# Mutating a minibinder against 6-carboxy-5,6,7,8-tetrahydropterin synthase

A loop histidine stands out at this site on bacterial 6-carboxy-5,6,7,8-tetrahydropterin synthase: a helix, a loop and a strand of the starting 80-residue minibinder all meet it. Every structure and outcome here comes from computer prediction, with nothing measured at the bench.

Target sequence: MIIYQHFTFDAAHFLPHVPEGHKCRNLHGHTYHLTLYITGDVLEQEGWILDFSDLKAIVAPVIGMLDHTLLNNIEGLENPTAELLATWIWKKVKPLLPGLKKIELKETPSSGVIYEGE

Starting binder: MSERDRRLLLRAADVAEASGKPAEVVAQLRRGAADPGYKLELEFEPNPDDEEDPDDPRVVVILKDANGVFVFVARQSELQ

Structure prediction before any mutation:
Amino acid sequence: MIIYQHFTFDAAHFLPHVPEGHKCRNLHGHTYHLTLYITGDVLEQEGWILDFSDLKAIVAPVIGMLDHTLLNNIEGLENPTAELLATWIWKKVKPLLPGLKKIELKETPSSGVIYEGE
Amino acid sequence: MSERDRRLLLRAADVAEASGKPAEVVAQLRRGAADPGYKLELEFEPNPDDEEDPDDPRVVVILKDANGVFVFVARQSELQ
Repeated sequence: MIIYQHFTFDAAHFLPHVPEGHKCRNLHGHTYHLTLYITGDVLEQEGWILDFSDLKAIVAPVIGMLDHTLLNNIEGLENPTAELLATWIWKKVKPLLPGLKKIELKETPSSGVIYEGE
Repeated sequence: MSERDRRLLLRAADVAEASGKPAEVVAQLRRGAADPGYKLELEFEPNPDDEEDPDDPRVVVILKDANGVFVFVARQSELQ
């Protein structure tokens, strides 16, 4: 049994290691779409793996670190590609939600990253 | 700075405060609205979720002074 929860945040970034003249070297923003996929035992009394309200409350501080910001100013996100941002988010969330199985992070409607740990 | 731009910065400060951003972030946006030593740049970016409905673009707020560059991001609907 896998449950999922969707989050969004708006942030700006630039990619400092792409070739000079590449458009991603310039400051620009994304509305990021983050989906967390969590596994666990279905609790006998409640009938859920966990309360979605608790899930949102646990993740909210991590979203709050990213939302409204320039990602490049965040420690560990000096080169904020979608892949490295996904890894950073995993490292913040996994200790708080041990059942985290997968994240999906979309930079655009058509492009993103699936990260399953490791 | 135009009155429109000053109001936008004050709205951005309100968004930052409501979002729980550090007090120094809120103060920076308010100071940007009041201090003529700041240079403001605004970038309006399309809504990535619905390219057919650009009614709520991202607004990238860039404030520059002698000490550096400050960046804040919000949706246009939050800044009106």

That histidine is target H68, contacted by binder S19, K21, F72 and V73. The binder also reaches target D10 to A12, L27 to T31, H33 and L70. Each design is made from and compared with the working design, the best one so far.

## Design 1: R58Q/E78A

R58Q/E78A is predicted to leave binding about the same and is not kept. In the binder's loops, R58 hydrogen-bonds to target G29 and T31, while E78 sits near the like-charged target D10. Neither replacement holds a steady contact, and the binder docks differently. Relief of repulsion might offset the lost bonds.

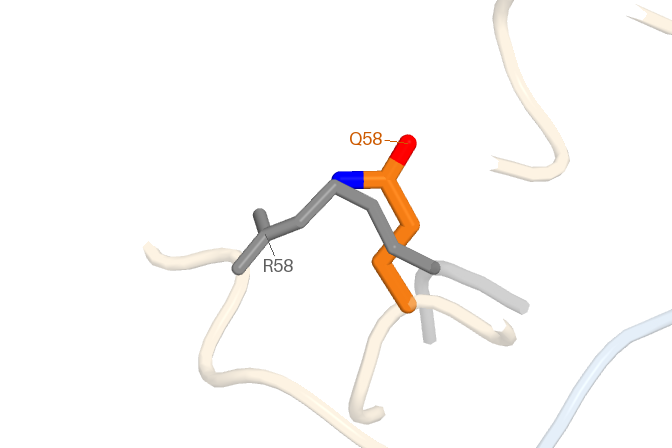
R58Q, with the old binder laid onto the new pose, old side chain gray and new orange; target residues, otherwise blue, are too distant to draw. Here and below, any dashes link polar atoms that lie close in one sampled model; a bond that most other predictions lack is treated as absent in the text.

## Design 2: V71R/A74W

With V71R/A74W, the design is expected to be a much weaker binder. On the binder's third strand, V71 rests against target L70 and A74 grazes target H68. The variant cannot be placed reliably, so poor accommodation of the added bulk and charge is only a guess.

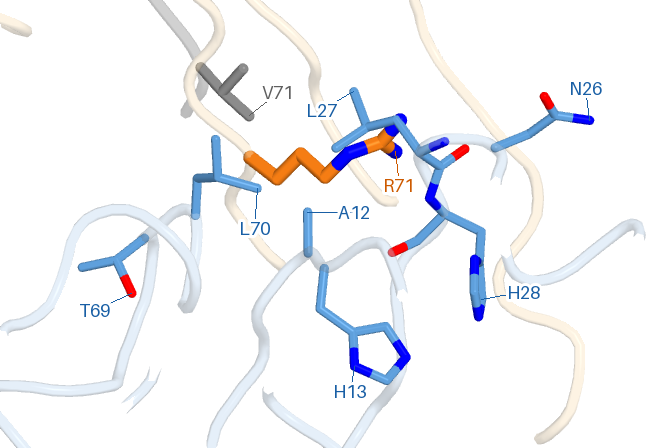
V71R laid onto the earlier pose, with target residues including A12, L27 and L70.

## Design 3: E43H/F72Q

E43H/F72Q is predicted to diminish binding. Binder E43, on the first strand, only brushes target L27, whereas F72, on the third, lies against target H68. Losing that nonpolar packing is a plausible cause, but the new pose is too uncertain to tell.

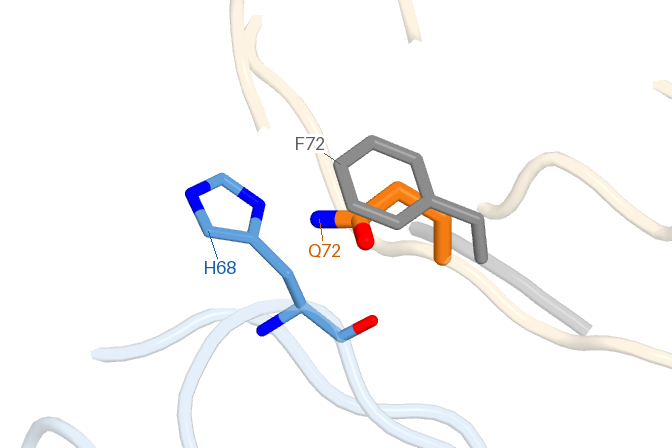
F72Q laid onto the earlier pose, beside target H68.

## Design 4: R58K/F72I

Predicted binding is essentially unchanged by R58K/F72I, so the working design stands. The lysine keeps none of the arginine's contacts, and I72 only skims target H68. The binder shifts, however, bringing its V15, V60 and I62 against target H68, G29 and A12 respectively, which may compensate.

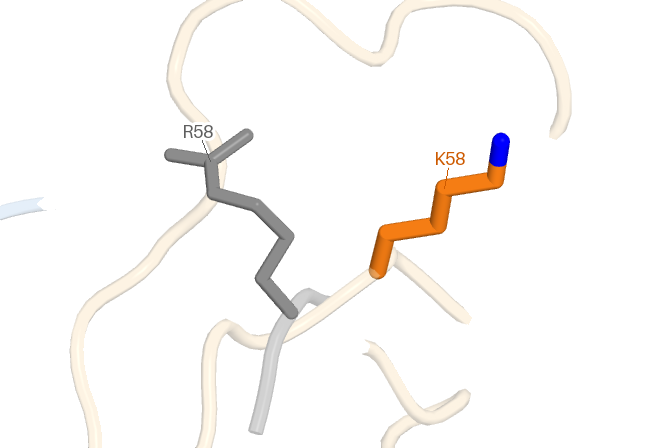
R58K, with the old binder laid onto the new pose and no target residue in range.

## Design 5: F72M/E78F

F72M/E78F is expected to give a weaker binder. The phenylalanine's packing against target H68 disappears, and in a different docking arrangement neither M72 nor F78 finds a steady partner. Removing the acid near target D10 apparently does not make up for that.

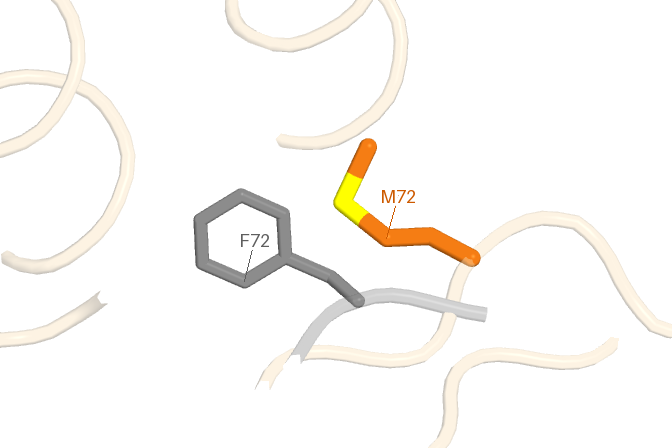
F72M, with the old binder laid onto the new pose and no target residue in range.

## Design 6: I62R/F72Y

The I62R/F72Y pair is predicted to diminish binding. Tyrosine preserves the ring contact with target H68, although binder S19 loses its hydrogen bond there. On the second strand, arginine hardly reaches target L27, where isoleucine packs. A charged side chain probably suits that leucine poorly, but neither mutation is tested alone.

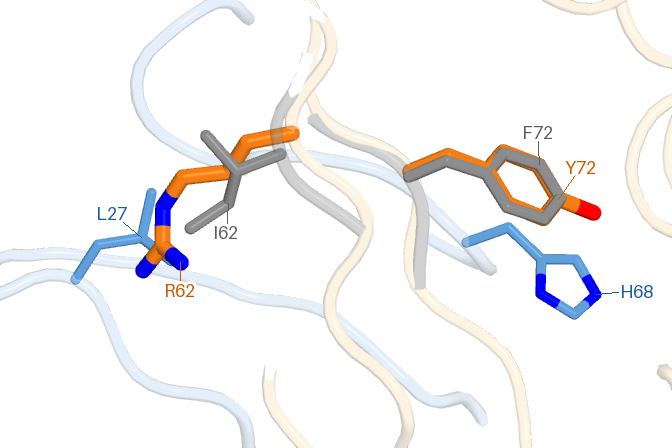
F72Y and I62R with target L27 and H68.

## Design 7: D49E/V71G

A much weaker binder is expected from D49E/V71G. In the working design, loop residue D49 lies against target H33 and V71 against target L70; the variant has no dependable pose. Glycine removes a side chain and favors strands less than valine does, which could contribute.

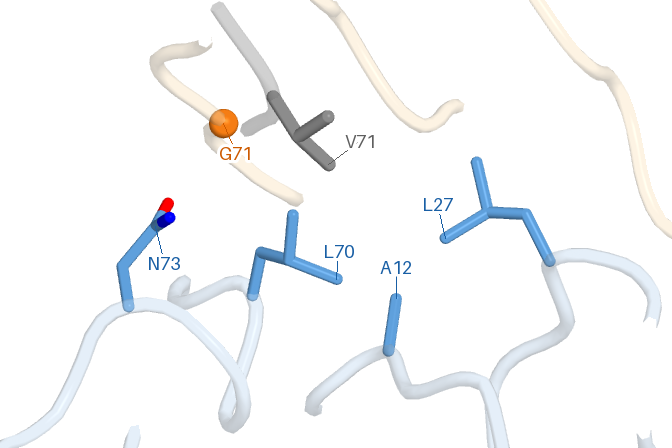
V71G with target A12, L27, L70 and N73.

## Design 8: V71D/R75K

V71D/R75K is predicted to diminish binding. Lysine retains the third strand's packing at position 75 against target D10, but D71 leaves target L70 and only grazes H68. Binder S19 and V73 lose hydrogen bonds to that histidine, while E78 gains one. The results at position 71 suggest a preference for valine, though each involves a second mutation.

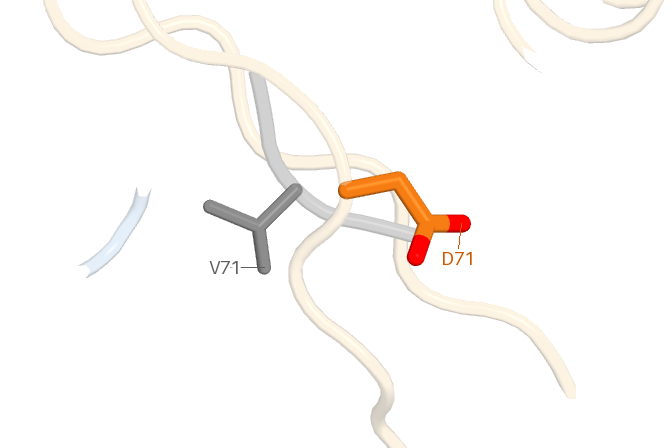
V71D, with the old binder laid onto the new pose and no target residue in range.

## Design 9: K21R/E78R

The K21R/E78R design is expected to be a weaker binder. Binder loop residue K21 hydrogen-bonds to the backbone of target G64 and D67 and leans on H68. The variant docks differently, with neither arginine steadily engaged, so reversing the charge at position 78 yields no salt bridge to target D10.

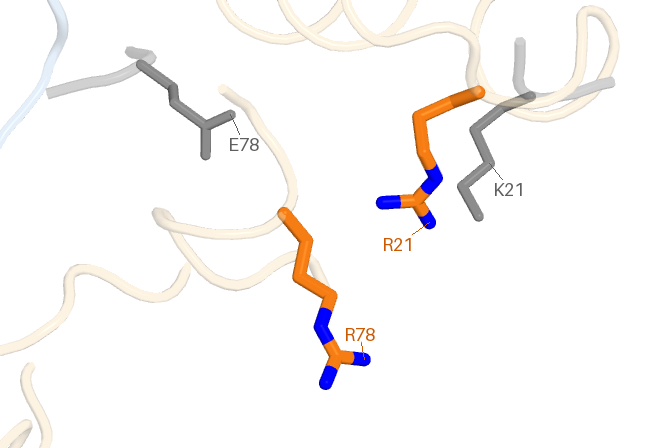
K21R and E78R, with the old binder laid onto the new pose and no target residue in range.

## Design 10: E45Q/D49F

E45Q/D49F is predicted to boost binding greatly and becomes the working design. On the first strand, Q45 keeps the glutamate's contacts with target H28 and G29 and adds a hydrogen bond to the target L27 backbone; an amide can donate as well as accept. F49 gives up the aspartate's contact with target H33 and just brushes T108.

The pose shifts, setting binder V15 against target H68 and binder V60 against target G29 and H30, while S19 and R58 each lose a hydrogen bond. The gain may reflect this repacking or the removal of negative charge, and cannot be assigned to either mutation.

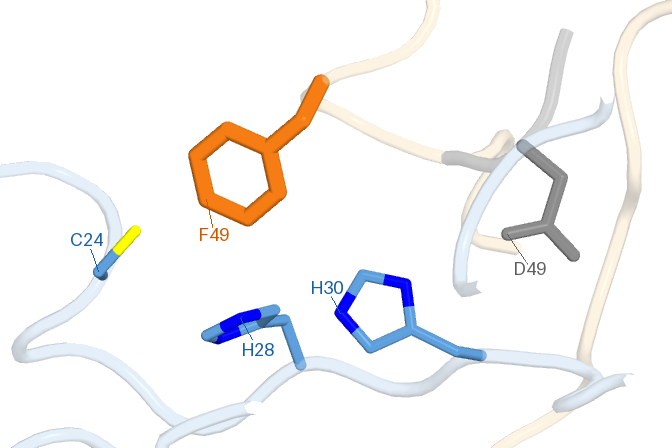
D49F, with the old binder laid onto the new pose, near target C24, H28 and H30.

## Design 11: V60I/L63V

Adding V60I/L63V is expected to make a stronger binder, and both second-strand mutations are carried forward. I60 covers target G29 and H30 as valine does, and its extra carbon may better fill the space beside the glycine. Position 63 has no steady target contact before or after, so any contribution is probably indirect.

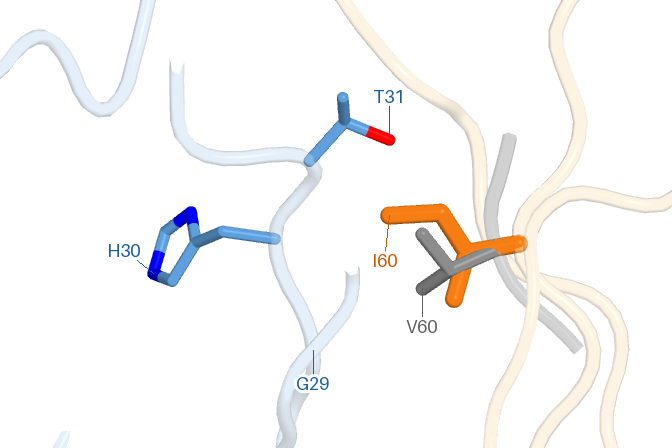
V60I with target G29, H30 and T31.

## Design 12: I60S/F70A

I60S/F70A is predicted to diminish binding sharply. Serine only skims target H28 and G29. Binder loop residue F70 spans target A12, T69 and L70, whereas alanine reaches just L70. The pose shifts and binder Q45 and N47 lose hydrogen bonds, suggesting that the larger nonpolar side chains help seat the interface.

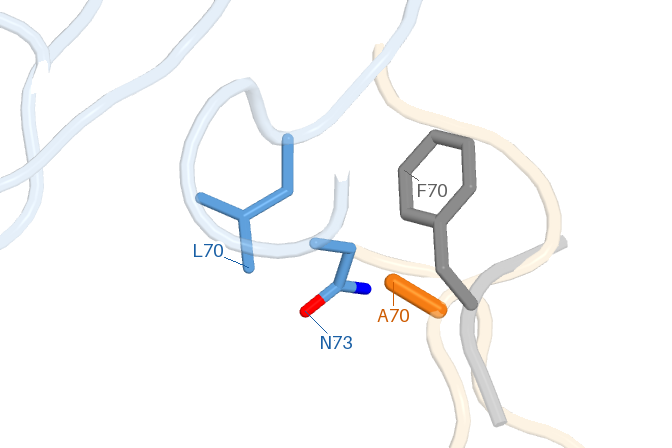
F70A, with the old binder laid onto the new pose, near target L70 and N73.

## Design 13: N47E/E78Q

No real change in binding is predicted for N47E/E78Q, which is not adopted. Binder loop residue N47 hydrogen-bonds to target T31; glutamate bonds to target H30 and the T31 backbone. Q78 removes the like charge near target D10. However, binder F49 loses the packing it now has on target H33, T108 and P109, perhaps cancelling those gains.

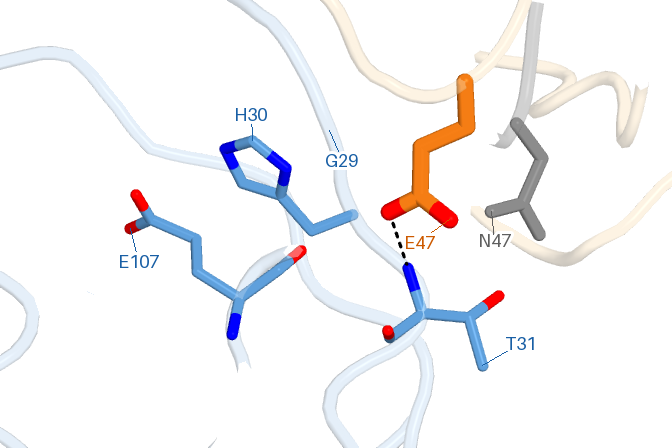
N47E with target G29, H30, T31 and E107.

## Design 14: F49W/F70Y

F49W/F70Y is expected to produce a far weaker binder. F49 nestles against target H33 and K106 through P109, but tryptophan lands on target K23, C24, H28 and H30 in a shifted pose. Y70 keeps target L70 while losing A12 and T69. One or both sites may fit a larger, more polar ring poorly.

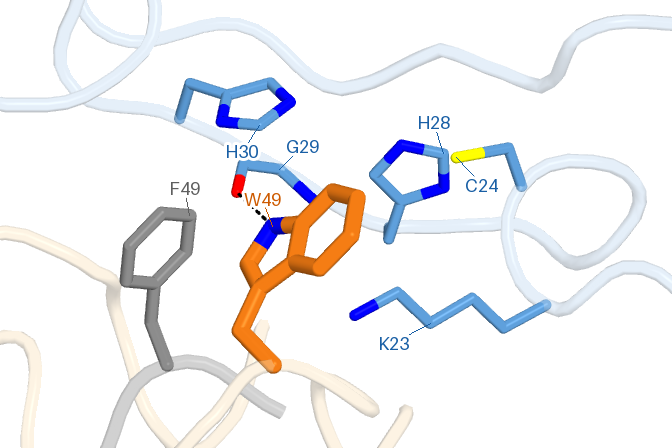
F49W, with the old binder laid onto the new pose, near target K23, C24 and H28 to H30.

## Design 15: N47S/I60N

Together, N47S/I60N are predicted to diminish binding. The shorter serine loses the bond to target T31. N60 gains a hydrogen bond to the target G29 backbone but no longer covers H30. As with serine at position 60, a polar group seems a poor substitute for nonpolar packing.

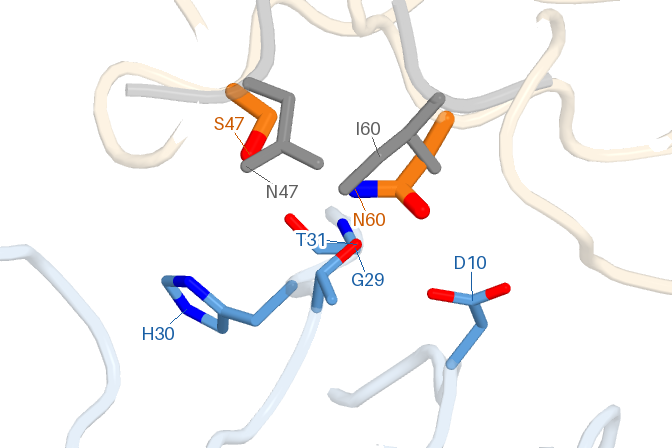
I60N and N47S with target D10, G29, H30 and T31.

## Design 16: K21H/N47D

A weaker binder is expected with K21H/N47D. H21 retains contact with target D67 and H68 but misses the G64 backbone, perhaps because it lacks lysine's reach. D47 still bonds to target T31, though its new charge could also matter.

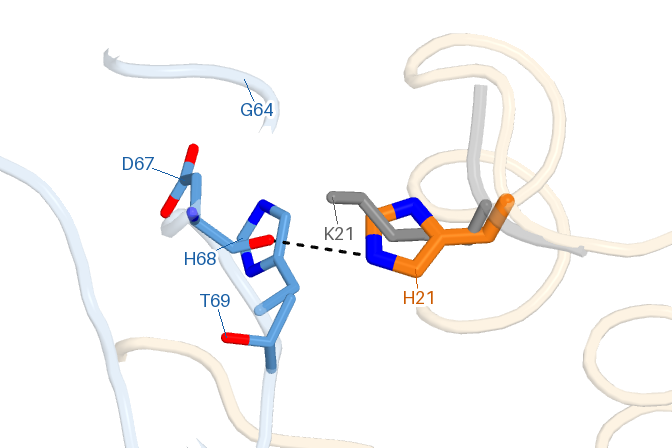
K21H with target G64, D67, H68 and T69.

## Design 17: K64A/E78L

K64A/E78L is predicted to diminish binding. Alanine removes the second-strand lysine's packing against target L27, and leucine replaces the acid near target D10 without finding a partner. Binder F70 also moves from target A12, T69 and L70 to H68, so the cost may extend beyond the mutated positions.

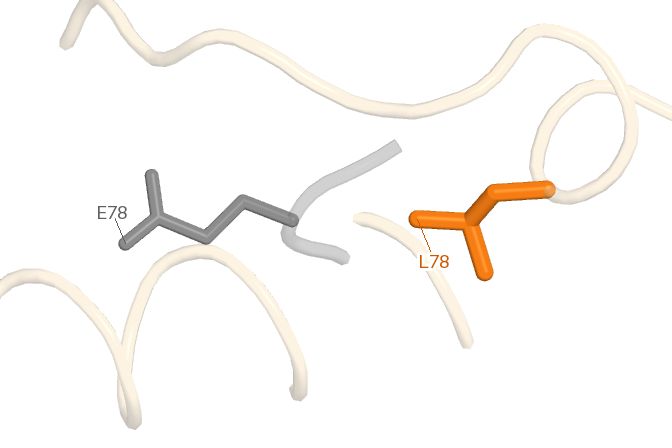
E78L, with the old binder laid onto the new pose and no target residue in range.

## Design 18: K21R/E78D

With K21R/E78D, predicted binding stays about level, and the working design is retained. Arginine keeps the contacts with target G64 and H68 but drops the bond to D67, while binder Q45 gains one to the target L27 backbone. D78 leaves a like charge near target D10, so the chemistry changes little.

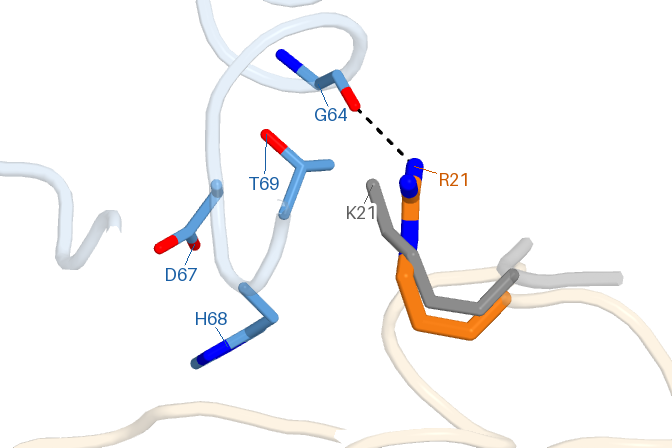
K21R with target G64, D67, H68 and T69.

## What this target wants from a binder

The best overall is design 11, carrying E45Q/D49F/V60I/L63V. It has a confidently modelled interface and is expected to be a much stronger binder than the start.

Final sequence: MSERDRRLLLRAADVAEASGKPAEVVAQLRRGAADPGYKLELEFQPNPFDEEDPDDPRVIVIVKDANGVFVFVARQSELQ

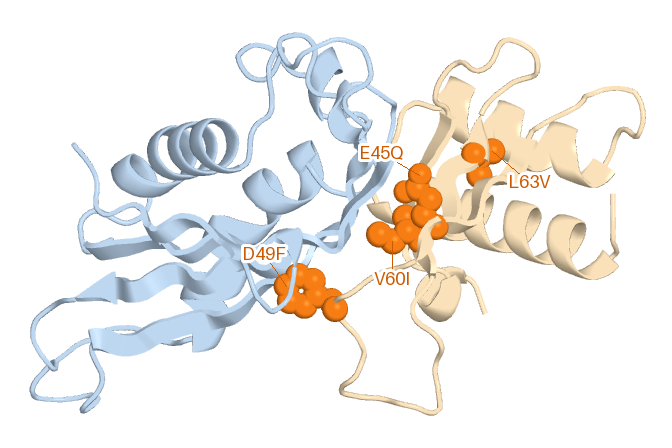
The final complex, target pale blue and binder pale orange, with side chains that differ from the start as orange spheres.

The predictions favor surrounding target H68 with nonpolar binder residues V15, F72 and V73, plus a long, basic side chain at position 21 to reach the nearby target backbone. Along target L27 to T31, they favor hydrogen bonds from binder Q45 and N47, isoleucine at 60, and packing from I62 and K64. Phenylalanine is favored at binder position 49, against target H33 and K106 to P109, and at 70, against target A12, T69 and L70. Binder R75 supplies a salt bridge to target D10.

Because the mutations come in pairs, these preferences remain inferences. The predictions argue against polar residues at binder position 60, glycine or charge at 71, and resizing the rings at 49 and 70. Removing the like charge at 78 looks attractive, yet no design that does so is predicted to boost binding.